# Nanobody replacements against acylphosphatase

A helix-borne tryptophan, with a broad ring and an NH that can donate a hydrogen bond, was the most distinctive residue of this site on acylphosphatase. The site also took in a helix of mixed polar and nonpolar residues and two largely hydrophobic loops. All structures here were computed, and the binding outcomes were predicted from them rather than measured.

Target sequence: MGSKNKKLVRAHIRIYGLVQGVFFRSTMRDMAYRLGVTGWVRNLPDGSVEAVIEGPEDKVRELINWAHEGPPLARVERVEVEWEEYKGEFKDFRIRYDWW

Starting nanobody: ELQLVESGGGLVQAGGSLTVSCAASGFTLSEDRMVWSRQAPGKERELVATIGIGGSIDYADTVKGRFTISRDNAKNTLYLQMNSLKPEDTAMYYCARWTVGQPNKTYWGQGTQVTVSG

Modelled complex:
């Protein structure tokens, strides 16, 4: 639990670049767990990574900041961020394997 | 002072097995995500295997079923057991540390050479 911002937010993000086959999803789950944020991440057929993240604003922004660089050997070219209304929808952070 | 030292590389025939090791000092290995990577001459470095803080493990598709990552917390040592080796597994193998909460910090060892002939 962070000692800073209490506002709860939701972000829907799309991560482009050399971002699959680099342990992006598993590393993102580790980061989400450590930051105390919830949601999911998945690979998409076009080679991008998609995630939905909910939690305290400072922690969600920290995970998005990390996603701009990704794990070692990832080459992130662009992160698209759409801020959405917080729903409190998730209990944990999961890797999803559904494609659409 | 943080150090990662790989060892155990060598020459092995195709179909053979080899285990490489990574001895860590200056930090507790189980507190971070650890990664094996490899780089063949003229190629980009590729991620091979990873083990997370909670023991979660993942592999590159090219090694899945043949390689096993593990760690010995008492010896502060990371291992990569490589079975059914192929000439295309020939590379310099590196271990790396990812510091949780600081994702832009990666510490690499100097590597150990694995050469698969035949």
């Amino acid at each position: 639990m962070g000692s800073k911002n209490k506002k709860l937010v939701r972000a829907h993000i799309r991560i482009y670049g050399l971002v699959q086959g680099v342990f992006f999803r598993s590393t993102m789950r580790d980061m989400a767990y450590r930051l105390g944020v919830t949601g999911w991440v998945r690979n998409l057929p076009d080679g991008s990574v998609e995630a939905v993240i909910e939690g305290p604003e400072d922690k969600v922004r920290e995970l998005i900041n990390w996603a701009h660089e990704g794990p070692p050997l990832a080459r992130v070219e662009r992160v698209e961020v759409e801020w959405e209304e917080y729903k409190g929808e998730f209990k944990d952070f999961r890797i999803r394997y559904d494609w659409w | 002072e943080l150090q990662l030292v790989e060892s155990g590389g060598g020459l092995v025939q195709a179909g053979g097995s080899l285990t490489v090791s990574c001895a860590a000092s200056g930090f507790t290995l189980s507190e971070d995500r650890m990664v094996w990577s490899r780089q063949a001459p003229g190629k980009e470095r590729e991620l091979v295997a990873t083990i997370g803080i909670g023991g979660s493990i993942d592999y590159a598709d090219t090694v899945k079923g043949r390689f096993t990552i593990s760690r010995d917390n008492a010896k502060n040592t990371l291992y990569l057991q490589m079975n059914s080796l192929k000439p295309e597994d020939t590379a310099m193998y590196y271990c790396a540390r990812w510091t949780v909460g600081q994702p832009n910090k990666t510490y690499w060892g100097q590597g150990t050479q694995v050469t698969v002939s035949g």

Numbering runs sequentially along each chain, with no antibody scheme. Every replacement was made in the binder, and each mutant was built on and compared with the reference, meaning the best design up to that point.

At the start, binder framework residue L47 lay against target V22, F23 and L73, while T50 and D58 in CDR2 also met F23. In CDR1, R33 paired with target D30. From CDR3, W98 reached target P71 and P72, and V100, P103 and N104 reached target R34, W66 and E69, respectively.

## 1. R33Y

With R33Y, the modelled complex seemed more loosely bound. The CDR1 arginine had formed a salt bridge with target D30, whereas the tyrosine mutant could not be placed reliably. Loss of the positive charge was a plausible cause, and the starting design remained the reference.

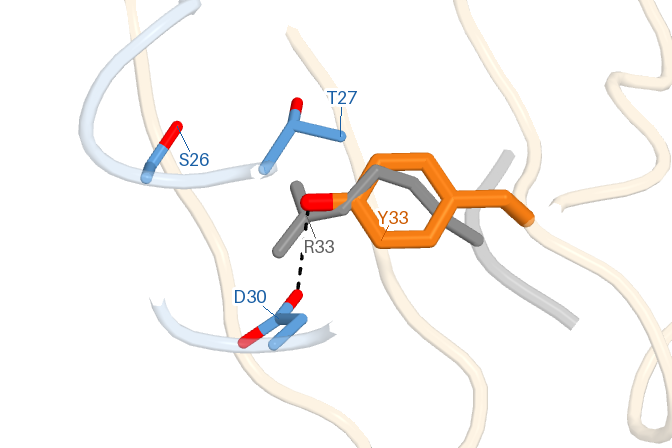
R33Y near target S26, T27 and D30, with the old side chain in gray, the new one in orange and target residues in blue. Dashes in these pictures mark polar contacts in a single prediction; the text follows the consensus of the predictions, so the two can differ.

## 2. G52H and N104A

Our calculations indicated that G52H with N104A disfavored complex formation. G52 in CDR2 had only grazed target D30, and N104 in CDR3 had hydrogen-bonded to target E69. The mutant had no dependable binding geometry. A histidine may have crowded the space beside the target helix, but the two effects could not be separated, and the pair was dropped.

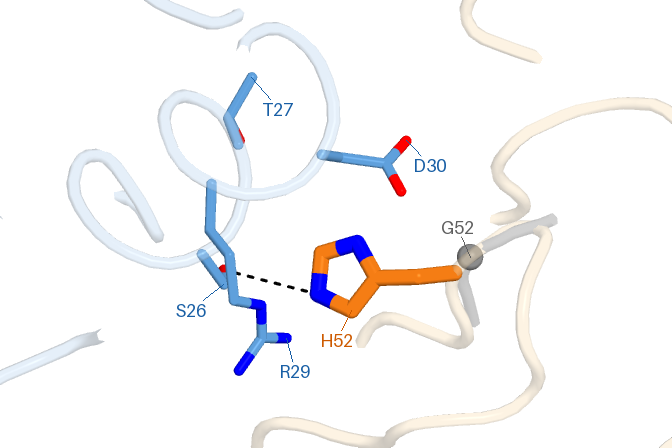
G52H with target S26, T27, R29 and D30.

## 3. Y59H

The Y59H mutant was predicted to keep roughly the affinity of the reference. Both rings merely brushed target F23 from CDR2, suggesting that neither contributed much. The reference retained tyrosine.

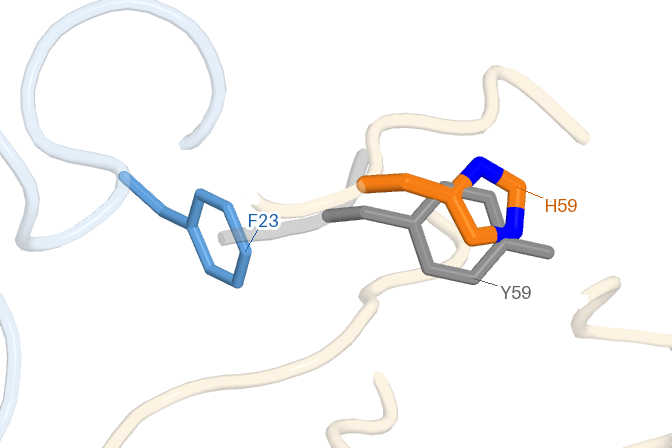
Y59H beside target F23.

## 4. D58S and G101Q

D58S with G101Q — predicted call: worse. D58 in CDR2 had rested against target F23, and G101 in CDR3 had lightly touched target M31. The mutant's placement was uncertain. Serine may have given up contact, or glutamine may have been awkward in a loop position that had held glycine. Neither was kept.

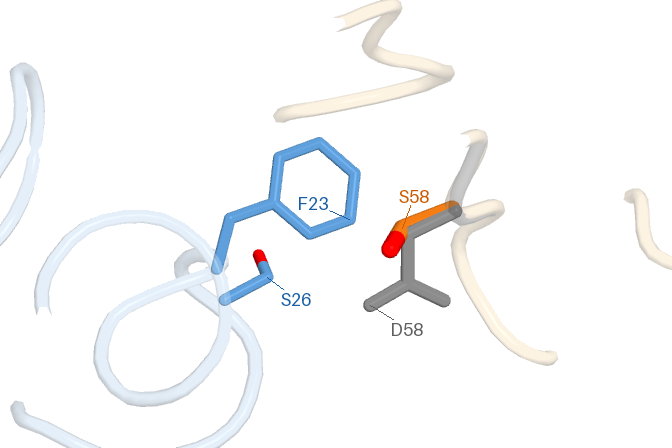
D58S near target F23 and S26, with the mutant laid onto the reference's pose.

## 5. V100H

With V100H, the computed complex seemed about as tightly bound as before. The CDR3 valine had leaned on target R34. Histidine could not be positioned with confidence, so the contacts did not explain the tie. Valine stayed.

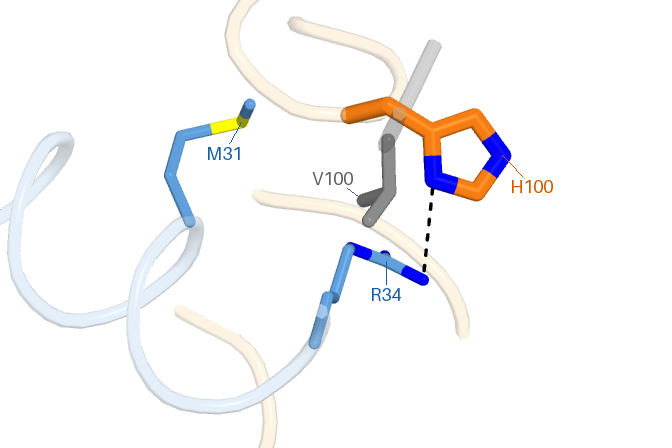
V100H with target M31 and R34.

## 6. W98Y and Q102F

Our calculations indicated that W98Y with Q102F, both in CDR3, strongly favored complex formation. W98 had lain against target P71 and P72, while Y98 contacted target T27 and P72 and hydrogen-bonded to target W66. Q102 had lacked a steady partner, but F102 rested against target E62. Elsewhere, binder R33 gained hydrogen bonds to target S26 and T27, and the backbone of binder I53 bonded to target D30.

Tyrosine offers a smaller aromatic ring tipped with a hydroxyl, which may have let the binder settle closer to the helices, although neither replacement could be credited alone. This mutant became the reference.

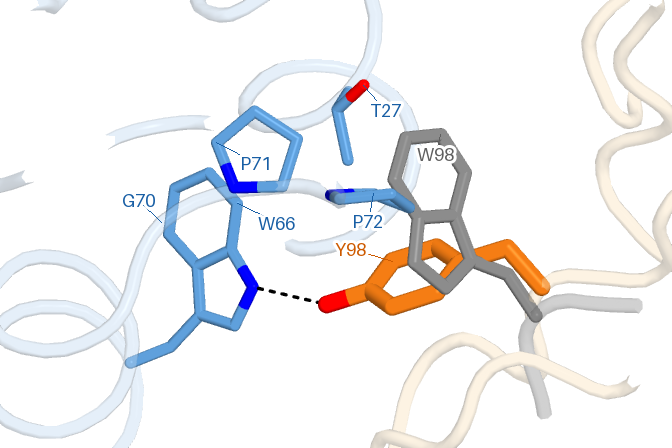
W98Y among target T27, W66, G70, P71 and P72.

## 7. R33N

The R33N mutant was predicted to lose a great deal of affinity. In the new reference, R33 lay against target S26 and T27, hydrogen-bonded to both and to the S26 backbone, and held its salt bridge with D30. Asparagine yielded no trustworthy pose. Though polar, it probably lacked the reach and charge for this network, and it was discarded.

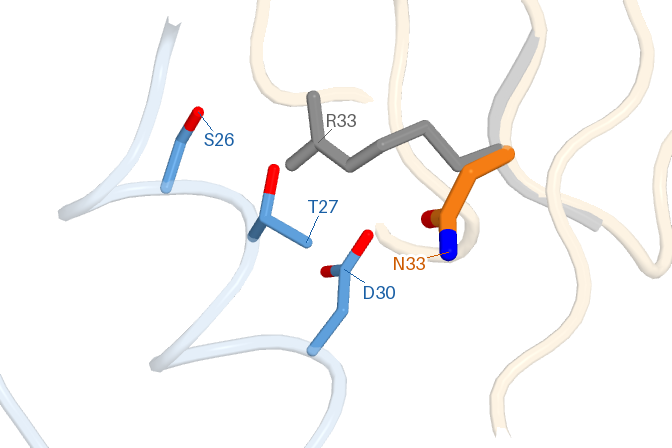
R33N near target S26, T27 and D30, with the mutant superimposed on the reference's pose.

## 8. G54V

G54V — predicted call: better. The CDR2 glycine had made no consistent target contact. Valine settled against target Y33, and its binder neighbor I53 gained contact with the same residue. The two branched side chains likely formed a small hydrophobic patch suited to the aromatic ring. G54V joined the reference.

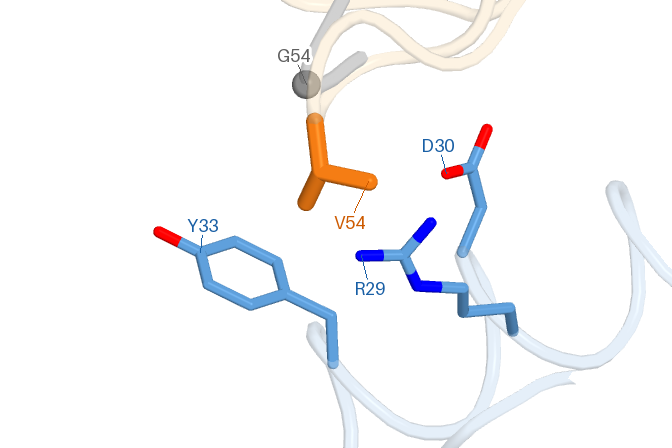
G54V with target R29, D30 and Y33.

## 9. T106L

With T106L, the modelled complex seemed far more loosely bound. Threonine and leucine both contacted target P72 from CDR3, so the local contact did not explain the drop. Elsewhere, binder D58 lost a hydrogen bond to target S26, and binder N104 came away from target W66. The larger leucine may have shifted how the binder sat. Threonine was retained.

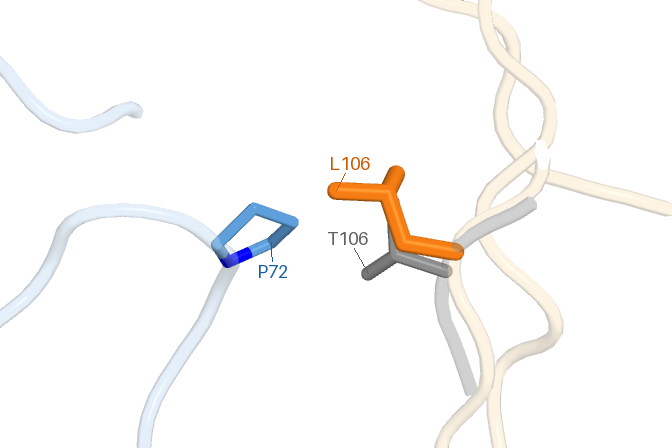
T106L beside target P72.

## 10. R33M

Our calculations indicated that R33M strongly disfavored complex formation. Arginine's network with target S26, T27 and D30 gave way to an uncertain pose. Methionine is long and flexible but has no charge or side-chain hydrogen-bond donor, suggesting that length alone was not enough. The reference was unchanged.

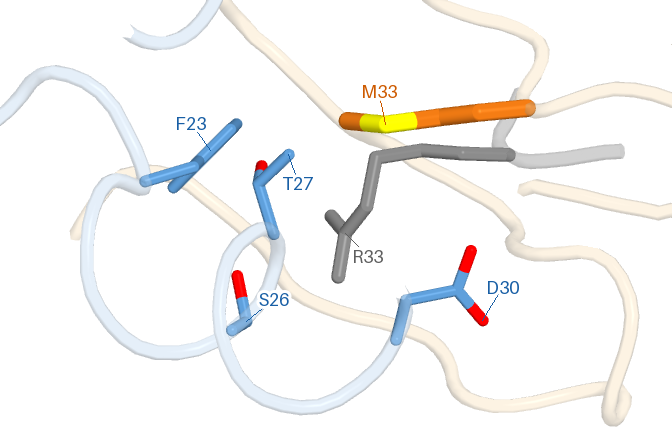
R33M with target F23, S26, T27 and D30.

## 11. I53R

The I53R mutant was expected to bind much more weakly. In CDR2, I53 had touched target D30 and Y33 and bonded to D30 through its backbone. Arginine instead brought a positive charge close to target R34, probably causing repulsion.

Binder R33 lost a hydrogen bond to target S26, and binder V54 and V100 lost contact with target Y33 and D30, respectively. New hydrogen bonds from binder Y98 to the target G70 backbone and from binder N104 to target E69 evidently did not compensate. Isoleucine stayed.

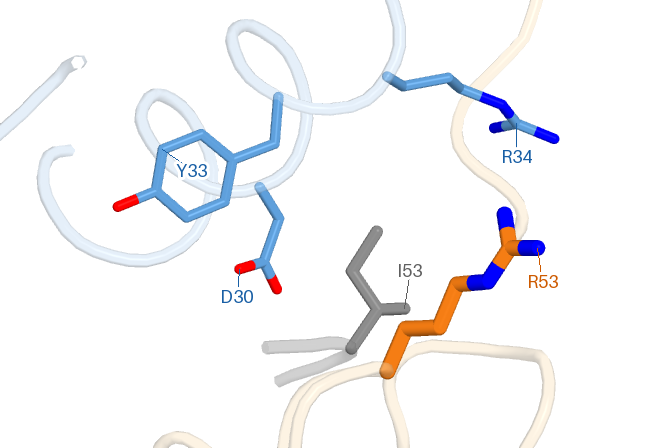
I53R with target D30, Y33 and R34.

## 12. F102W

F102W — predicted call: no real difference. In the model of this reference, binder F102 had no persistent target contact, and tryptophan found none either. The larger ring apparently had little to add, so phenylalanine remained.

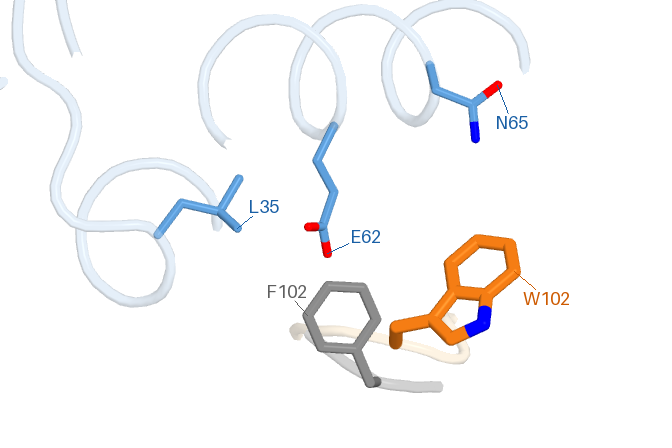
F102W with target L35, E62 and N65.

## 13. R33Y and V100I

With R33Y and V100I, the predicted complex seemed much more loosely bound. Binder R33 had engaged target S26, T27 and D30, while V100 had contacted target D30 and M31 and made a backbone hydrogen bond to target R34. Neither new residue could be located reliably. R33Y was the likelier cause, having been unfavorable alone, but V100I was not isolated. Both were dropped.

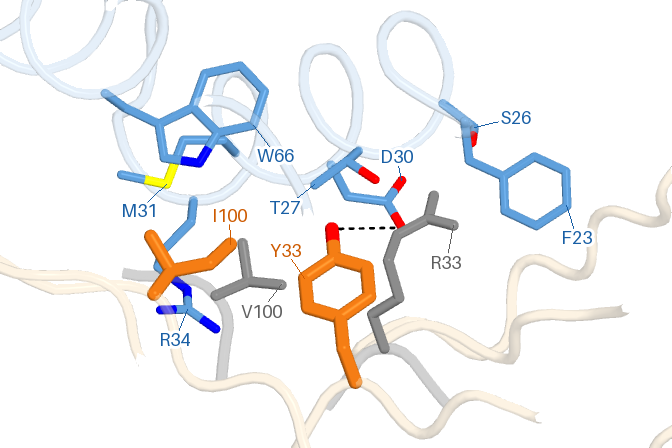
R33Y and V100I with target F23, S26, T27, D30, M31, R34 and W66.

## 14. N104A

Our calculations indicated that N104A favored complex formation. In this reference the CDR3 asparagine sat against target M31 and W66, which alanine only skimmed. Meanwhile, binder Y98 gained contact with target P71 and a hydrogen bond to the G70 backbone, and binder R33 added packing against target D30.

Removing a polar amide from a nonpolar spot may have let the surrounding interface close more snugly. The result cast suspicion on G52H in mutant 2, although that background had differed. N104A was carried forward.

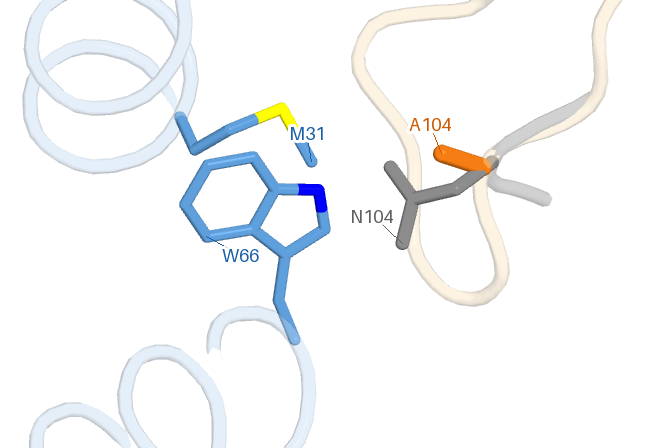
N104A beside target M31 and W66.

## 15. F102W and A104R

The mutant carrying F102W and A104R was predicted to suffer a large loss of affinity. By now, binder F102 nestled among target M31, L35, E62 and W66, whereas W102 made only a hydrogen bond to E62. Binder R104 pressed on target M31 and W66, which alanine had scarcely reached, and formed a salt bridge with E62. Binder Y98 lost its links to target G70 and P71, and V100 lost its backbone bond to target R34.

The added bulk probably disrupted more than the new polar contacts repaid. F102W had been neutral when position 102 made no steady contact, so that result could not clear it here. Neither replacement was kept.

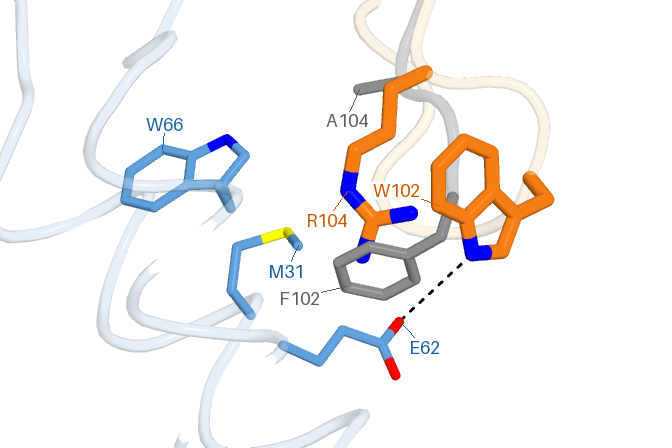
F102W and A104R near target M31, E62 and W66, with the old binder laid onto the new pose.

## 16. R33G

R33G — predicted call: far worse. Glycine removed the whole side chain that had engaged target S26, T27 and D30, and no convincing pose emerged. Since glycine adds no bulk, the result suggested that the substitutes at this position suffered from losing arginine's interactions rather than simply from crowding. R33 stayed.

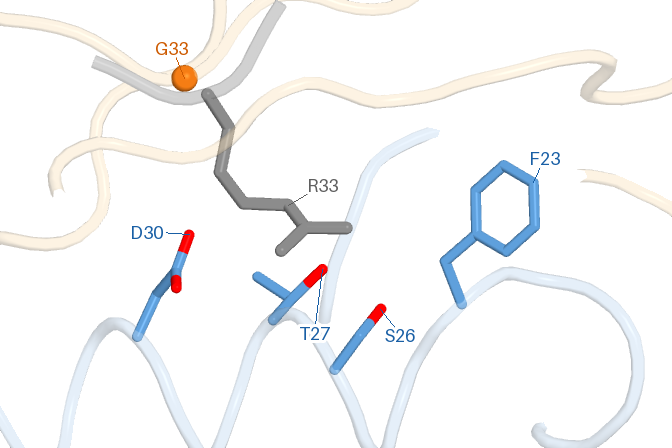
R33G with target F23, S26, T27 and D30.

## 17. D58L and T106W

With D58L and T106W, the computed complex seemed far more loosely bound. Binder D58 had contacted target F23 and hydrogen-bonded to S26, and binder T106 had rested on target P72. The mutant's arrangement was unresolved. Leucine cannot make aspartate's side-chain hydrogen bond, and tryptophan is much larger than threonine, so either could have contributed. The pair was discarded.

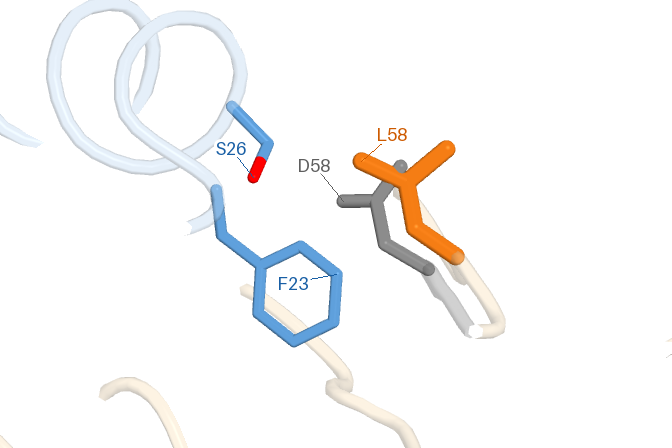
D58L with target F23 and S26.

## 18. V100N

Our calculations indicated that V100N disfavored complex formation. Asparagine kept valine's contact with target M31 and its backbone hydrogen bond to target R34, but no longer packed against D30 or R34. Binder R33 also lost its packing on target D30. Valine's branched, nonpolar shape probably fitted the carbon portions of these side chains better, and it was retained.

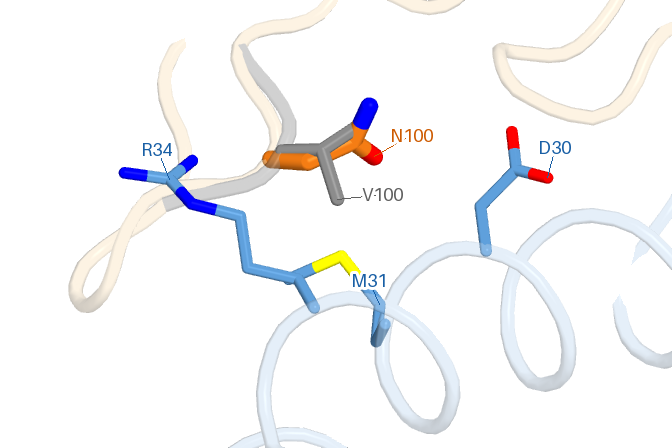
V100N with target D30, M31 and R34.

## The final design and what the target wants

The best design carried G54V, W98Y, Q102F and N104A. It was predicted to bind far better than the start, and its interface was modelled with confidence.

Final nanobody: ELQLVESGGGLVQAGGSLTVSCAASGFTLSEDRMVWSRQAPGKERELVATIGIVGSIDYADTVKGRFTISRDNAKNTLYLQMNSLKPEDTAMYYCARYTVGFPAKTYWGQGTQVTVSG

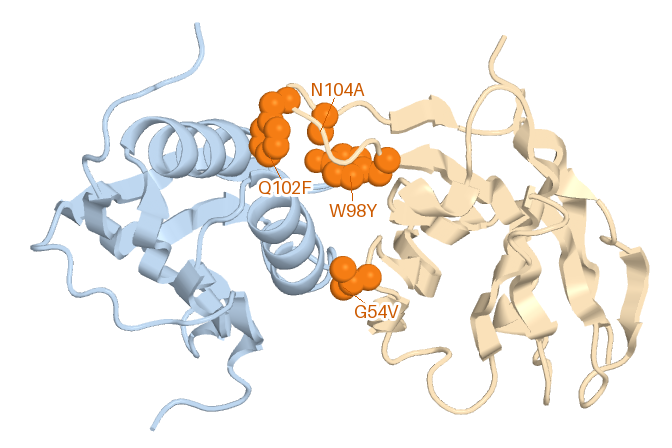
The whole final complex, with the target in pale blue, the binder in pale orange and side chains that differ from the start as orange spheres.

The predictions most consistently favored arginine at binder position 33, where it combined reach, charge and hydrogen bonding against target S26, T27 and D30. Tyrosine, asparagine, methionine and glycine all fell short. Further along that target helix, they favored branched nonpolar binder residues: I53 and V54 against target Y33, and V100 against target D30, M31 and R34, although histidine had tied with V100 in the starting background.

Around target W66, the favored CDR3 combined two aromatic residues with a small one. Y98 hydrogen-bonded to target W66 and G70 and lay against the loop prolines, F102 covered target M31, L35, E62 and W66, and A104 apparently left them room. Binder L47, T50 and D58 covered target F23, with D58 also bonding to S26, though none of the three was varied alone. A compact T106 met target P72.

The predictions argued against a positive charge at binder position 53 near target R34, larger side chains at 106, asparagine at 100, and enlarging 102 and 104 together. They favored preserving the fit of the whole interface over adding a salt bridge or hydrogen bond at its expense.